Side-chain requirements for a minibinder against a Roadblock/LAMTOR2 domain

A binding site that mixes small nonpolar side chains with serines, histidines and basic residues poses two chemical problems at once: a binder must cover the hydrophobic surface while leaving the adjacent polar groups with hydrogen-bond partners. The target here, a Roadblock/LAMTOR2 domain-containing protein from Xanthomonadales, presents such a site, mostly on helices, to a 64-residue minibinder. All structures and effects on binding are computed, not measured, and reflect a structure prediction model's assessment of the interface.

Target sequence: MSGKEERVSRSEEAIILHHLDSLMVKEQEISGVLVSTGDGFRVASRLTGSLSAEKLSAMASSLIAINEAVCKESSLGACRDLVIEASQGRILLMDIPHPAQKLILTVLCRAKVTMGQVLWAARGCRESLGKLFVGS

Starting binder sequence: SEAKRLAEQLKEAVRKAAKRKGYTDSEIKNFQKFVDLEVAKGENDDEKVRIVESLAPFFYDLLN

Structure prediction before any mutation:
Amino acid sequence: MSGKEERVSRSEEAIILHHLDSLMVKEQEISGVLVSTGDGFRVASRLTGSLSAEKLSAMASSLIAINEAVCKESSLGACRDLVIEASQGRILLMDIPHPAQKLILTVLCRAKVTMGQVLWAARGCRESLGKLFVGS
Amino acid sequence: SEAKRLAEQLKEAVRKAAKRKGYTDSEIKNFQKFVDLEVAKGENDDEKVRIVESLAPFFYDLLN
């Protein structure tokens, strides 16, 4: 809203956190959620104590930038979701529409998750926040 | 409808409390838009009432 360090307003931050909490409750296999800026700054998170929201925010920024470059170089259009599959779980990244900031939703989930359920829930979160930030 | 009445009561309480605590008009509008968007998720009046009631924890610290 105001400066670079206040990328969203206090009310927006609170509402983002509400939706992150809802996502965690709705999908038990989600183990962490984070909203960050395209510049790599944390906005809101629910992560285990061993994870650094700040480091993940920086990594999310880099991952999205590379994903965008790959989609552009490959002539595949705008990137949508990025899914990273690891031995112990998956990471999902997607944009959240916002009029002033590039926002990234990062979802960490356990290996036994049904990926369709997580995608659906994350897209629902993205949709709710997008309606708030840029209207219906 | 009952949900509309409750939602309007909540939005007015939120406006008053947020103004006392120094929130900007833009921030107050964000909170009120949030209420409306959440209530709109309900498919009928009973579900919308439950949604309004479920927002109490979110606004608890603001209102108290």

The binder's second helix supplies most of the interface, meeting target residues between Ser9 and His18 along with Ser128, Lys131 and Leu132. The preceding loop and the third helix add further contacts. Each round makes substitutions in the best binder so far, called the template, and only those that improve on it are carried forward.

Round 1 makes Phe34→Asn in the second helix, where the ring lies against target Ile15 and His18. Should the binder carry this substitution, its predicted affinity falls sharply. The variant has no reliable placement on the target, probably because a small polar amide cannot replace the ring's nonpolar cover.

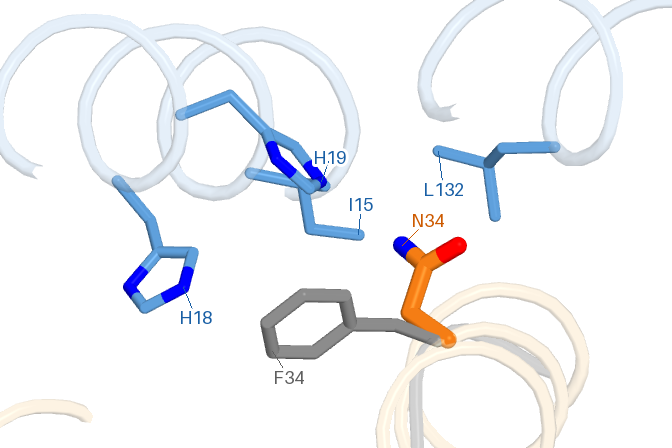
Phe34→Asn overlaid on the template's pose, with the old side chain gray, the new one orange, and target Ile15, His18, His19 and Leu132 blue. In every panel, a dashed line is a polar contact in that particular model; only those that persist from model to model count as bonds in the text.

Round 2 tests Glu27→Gln in the same helix. The glutamate rests on target Ser9 and Ser11 and engages target Arg10 through a backbone hydrogen bond and a salt bridge. The predicted effect is a much looser hold. No dependable binding geometry emerges, and since glutamine is similar in size, the lost charge is the likely cause.

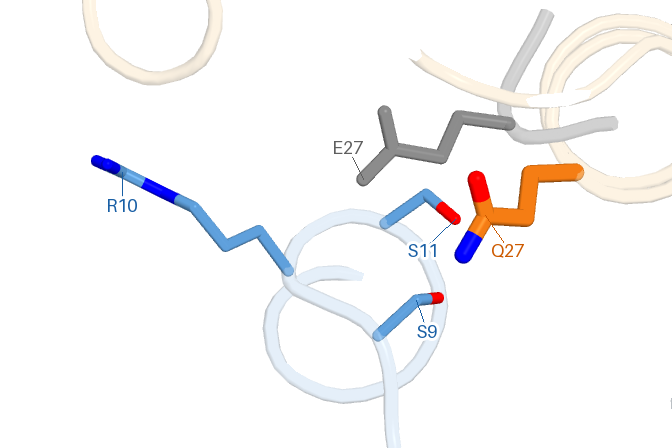
Glu27→Gln beside target Ser9, Arg10 and Ser11.

Round 3, Glu27→Lys, reverses the charge facing those same target residues. Judged against the template, the variant's modelled hold is far looser. Its position is uncertain, plausibly because lysine cannot accept hydrogen bonds and is repelled by target Arg10.

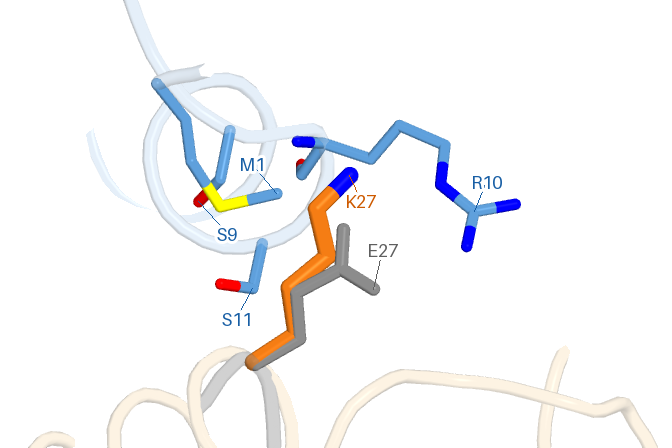
Glu27→Lys overlaid near target Met1, Ser9, Arg10 and Ser11.

Round 4 makes Leu37→Phe, at a second-helix position touching target Lys131 and Leu132. Predicted affinity stands far below the template's. The ring keeps both contacts, but binder Lys33 loses its hydrogen bond to the Lys131 backbone, suggesting that the added bulk disturbs the neighbouring fit.

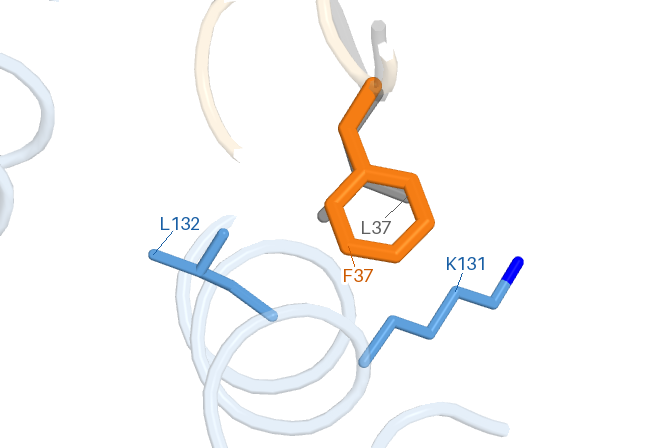
Leu37→Phe beside target Lys131 and Leu132.

Round 5 tests Glu38→Arg in the second helix, where the glutamate only grazes target His18 and His19. With this substitution, affinity is expected to fall steeply. The binder cannot be placed with confidence, and such slight original contacts do not explain the loss.

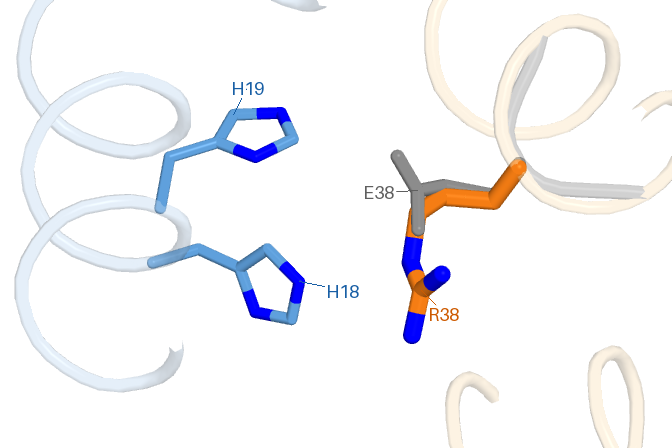
Glu38→Arg overlaid near target His18 and His19.

Round 6 makes Leu63→Phe, at a third-helix position without persistent target contact. The computed effect is a tighter hold, and the variant becomes the template. Phe63 makes no lasting contact either, but binder Leu62 now meets target Ala14, while binder Phe58 leaves target Ile15. The benefit may come indirectly, from a resettling of the third helix.

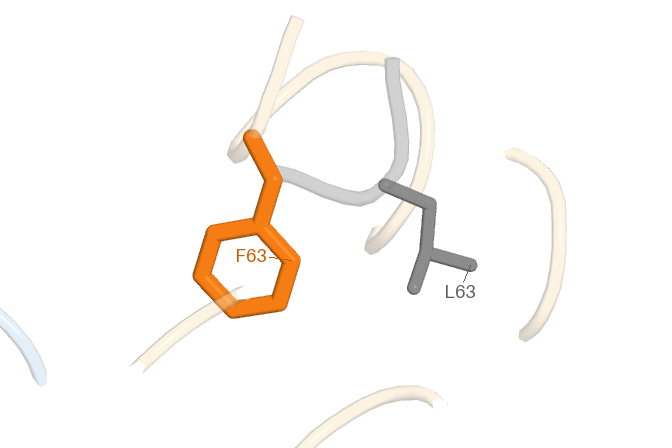
Leu63→Phe in superposed binders, with no target residue near enough to draw.

Round 7 combines Lys33→Arg + Phe58→Tyr. The second-helix lysine touches target Leu132 and hydrogen-bonds to the backbone of Lys131, Leu132 and Gly135, while the third-helix phenylalanine covers target Ala14 and His18. Against the template, the predicted hold is looser. Arg33 keeps all but the Gly135 bond, and Tyr58 stays on His18 but trades packing on Ala14 for a bond to its backbone. Either change could be responsible.

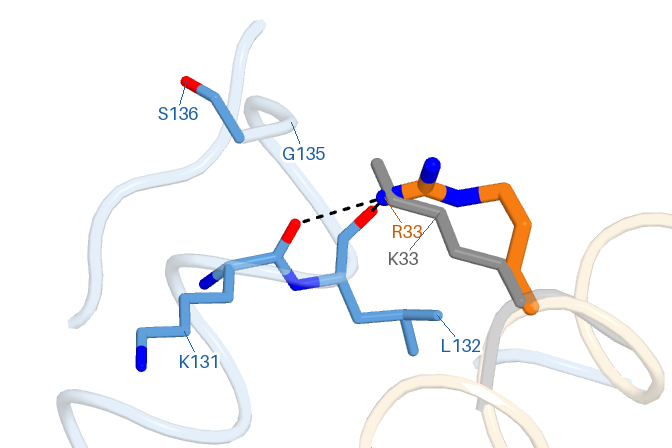
Lys33→Arg beside target Lys131, Leu132, Gly135 and Ser136.

Round 8 pairs Tyr23→Phe + Leu55→Gln. The loop tyrosine leans on target Arg10, and the third-helix leucine brushes target His18. Computed affinity stands below the template's. Phe23 still meets Arg10, whereas Gln55 has no sustained contact. The cost may lie in the missing hydroxyl, the polar replacement for leucine, or both.

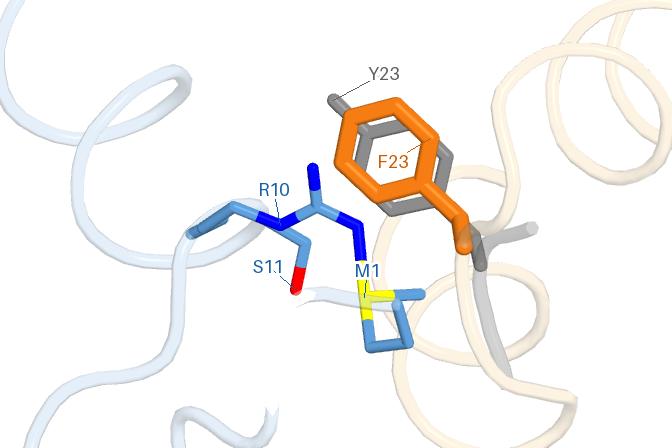
Tyr23→Phe beside target Met1, Arg10 and Ser11.

Round 9 makes Tyr23→Asp + Leu55→Ile, again altering the ring on target Arg10 and the leucine at the edge of target His18. Should the binder carry both, its predicted affinity drops greatly. No credible arrangement is found. Removing the ring is the more drastic chemical change, but its effect is not isolated.

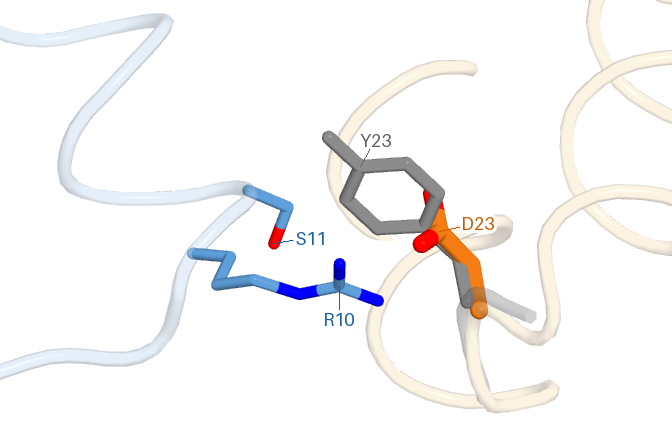
Tyr23→Asp overlaid near target Arg10 and Ser11.

Round 10 combines Lys21→Gln + Tyr60→His. The first-helix lysine scarcely reaches target Arg10, and the third-helix tyrosine has no stable target contact. The predicted result is a tighter hold, and both substitutions enter the template. Contacts at these positions are unchanged and offer no explanation. Reduced repulsion near Arg10 is conceivable, but neither substitution can be credited alone.

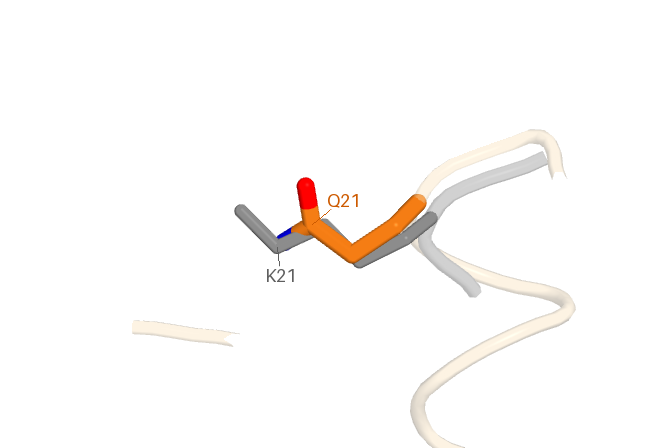
Lys21→Gln, with no target residue near enough to draw.

Round 11 tests Glu27→Gln + Lys41→Glu in the second helix. In this template Glu27 touches target Ser9 and Ser11 and bonds to the Arg10 backbone, without the salt bridge, while Lys41 hydrogen-bonds to target Ser128. Judged against it, the modelled hold is much looser. Gln27 touches both serines and makes a backbone hydrogen bond with Ser11, and Glu41 exchanges Ser128 for a salt bridge with target Lys131. Round 2 suggests that neutralising position 27 could suffice for the loss.

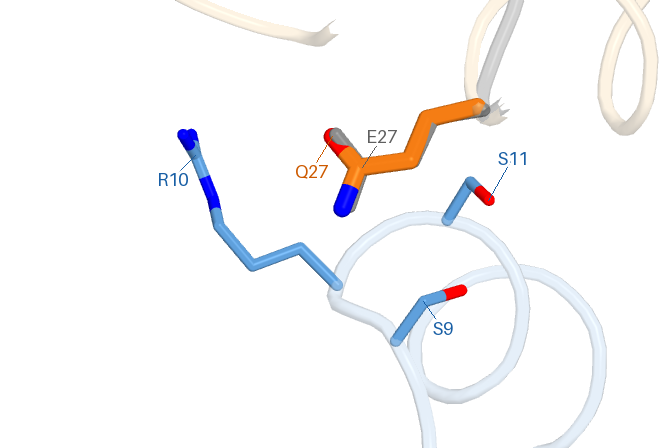
Glu27→Gln beside target Ser9, Arg10 and Ser11.

Round 12 pairs Tyr23→Asp + Lys33→Leu, replacing the ring on target Arg10 and the amine bonded to the backbone of target Lys131 and Leu132. Predicted affinity stands far below the template's. The complex has no trustworthy geometry. Aspartate lacks the ring's surface and leucine's side chain cannot donate hydrogen bonds, so both may contribute.

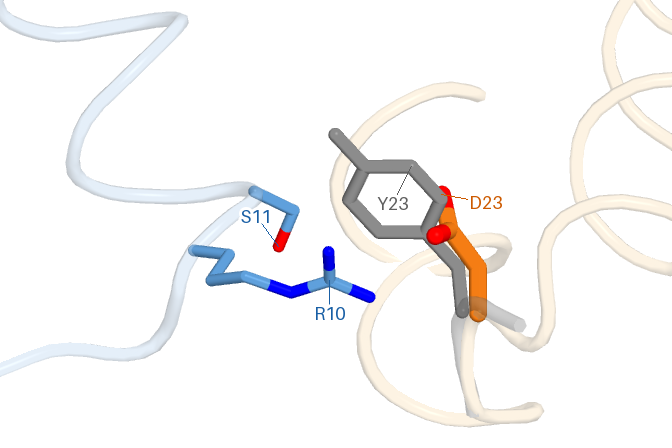
Tyr23→Asp overlaid near target Arg10 and Ser11.

Round 13 makes Glu27→Asn, where the glutamate meets target Ser9, Ser11 and the Arg10 backbone. With asparagine there, affinity is predicted to fall sharply. Of those contacts only packing on Ser11 survives, although binder Glu38 gains a hydrogen bond to target His19. A neutral amide again seems a poor substitute for a carboxylate.

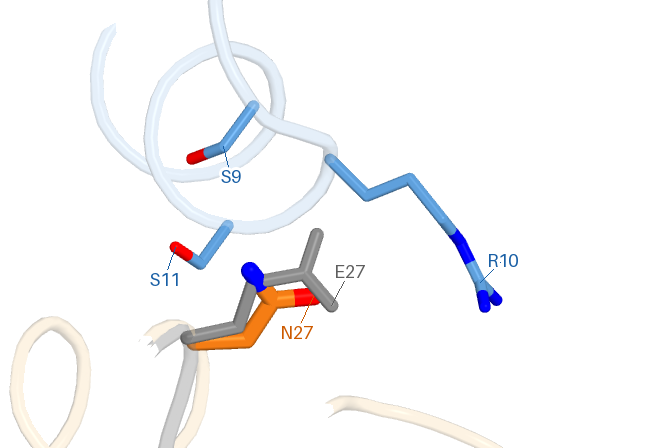
Glu27→Asn beside target Ser9, Arg10 and Ser11.

Round 14, Glu27→Ile, puts a branched hydrocarbon where the glutamate meets the same serines and backbone. The computed effect is a far looser hold. The binder finds no well-defined position, probably because isoleucine offers these polar groups no partner.

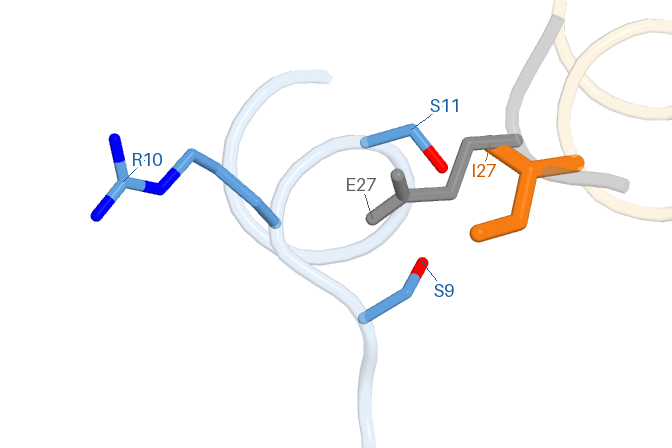
Glu27→Ile beside target Ser9, Arg10 and Ser11.

Round 15 combines Phe58→Leu + Leu62→Val in the third helix. Both original residues lie against target Ala14, and the phenylalanine also covers target His18. Relative to the template, the predicted hold is much looser. No reliable complex results, perhaps because two smaller side chains leave this patch poorly covered, though their shares cannot be separated.

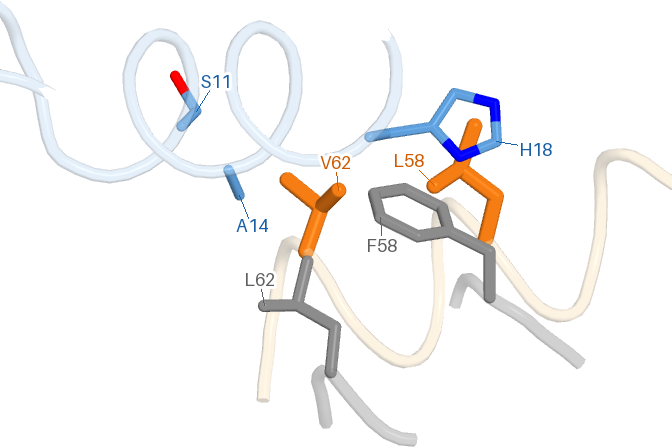
Phe58→Leu + Leu62→Val beside target Ser11, Ala14 and His18.

Round 16 tests Phe31→Ile, where the second-helix ring spans target Ser11 and Ile15. Modelled affinity stands far below the template's. Ile31 reaches only Ser11, although binder Phe58 picks up Ile15. Binder Glu27 loses its bond to the Arg10 backbone and its packing on Ser11, and binder Asn30 loses its hydrogen bond to Ser11. The ring therefore appears to position its polar neighbours as well as to cover the target.

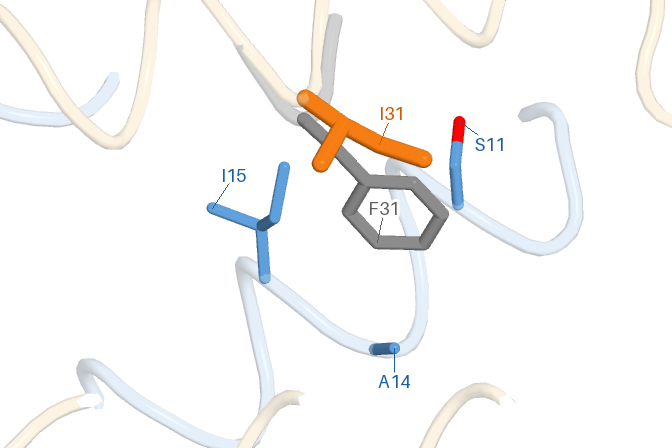
Phe31→Ile beside target Ser11, Ala14 and Ile15.

Round 17, Glu27→Asp, shortens the side chain that touches target Ser9 and Ser11 and bonds to the Arg10 backbone. Should the binder carry it, predicted affinity rises, and this variant becomes the template. Asp27 gives up the Arg10 bond but hydrogen-bonds to both serines and to the backbone of Ser11, against which it still rests. The shorter reach seems to place the carboxylate more favourably among these donors.

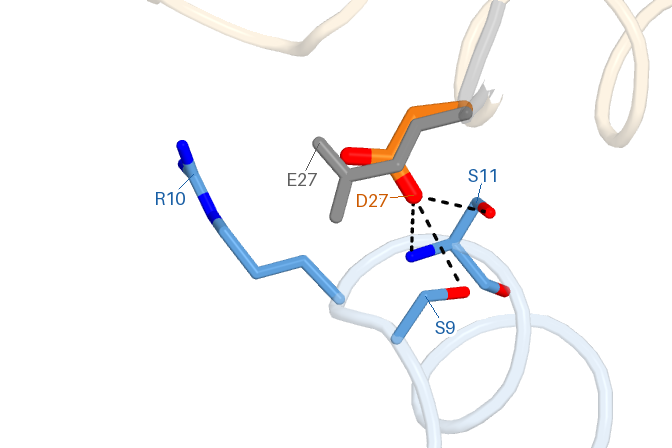
Glu27→Asp beside target Ser9, Arg10 and Ser11.

Round 18 makes Asp27→Leu, replacing the carboxylate bonded to target Ser9 and Ser11. The predicted effect is a much looser hold. The variant cannot be placed reliably. Leucine branches as aspartate does, which suggests that shape without charge or hydrogen bonding is insufficient.

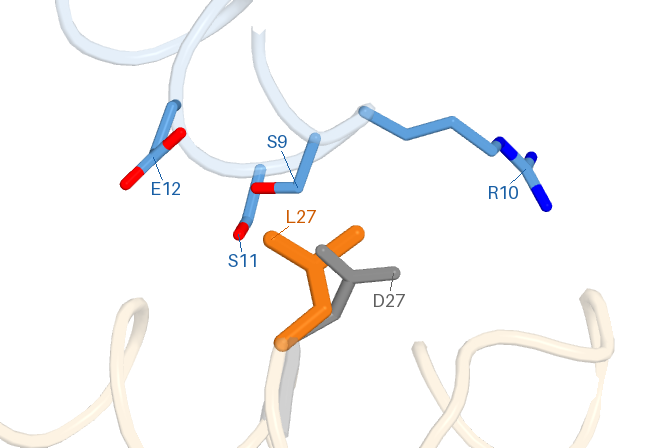
Asp27→Leu overlaid near target Ser9, Arg10, Ser11 and Glu12.

The best design overall comes from round 17 and carries Lys21→Gln + Glu27→Asp + Tyr60→His + Leu63→Phe. Its interface is modelled with confidence, and it is predicted to bind far better than the starting design.

Final binder sequence: SEAKRLAEQLKEAVRKAAKRQGYTDSDIKNFQKFVDLEVAKGENDDEKVRIVESLAPFFHDLFN

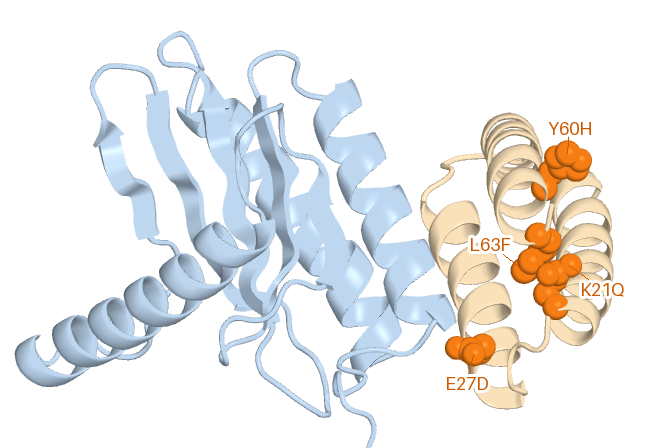
The whole final complex, with the target pale blue, the binder pale orange, and side chains that differ from the start as orange spheres.

Against this target, the predictions favour a short carboxylate at binder position 27, facing target Ser9 and Ser11 and accompanied by binder Asn30. Aspartate is preferred to glutamate, while amides, lysine and branched hydrocarbons fare far worse. They also favour phenylalanines at binder positions 31 and 34, together covering target Ser11, Ile15, His18 and His19, and leucine over phenylalanine at position 37, against target Lys131 and Leu132.

Evidence for the other contacts comes from paired substitutions and is less specific. It supports keeping binder Tyr23 on target Arg10, bulky nonpolar Phe58 and Leu62 on target Ala14, and the donors Lys33 and Lys41 at the target backbone and target Ser128, respectively. Peripheral positions matter too: Phe63 and the Gln21 and His60 pair are favoured in the binder, and Arg38 is not. The changes to avoid, by these predictions, are removing the negative charge at position 27, shrinking the central aromatic residues and crowding position 37.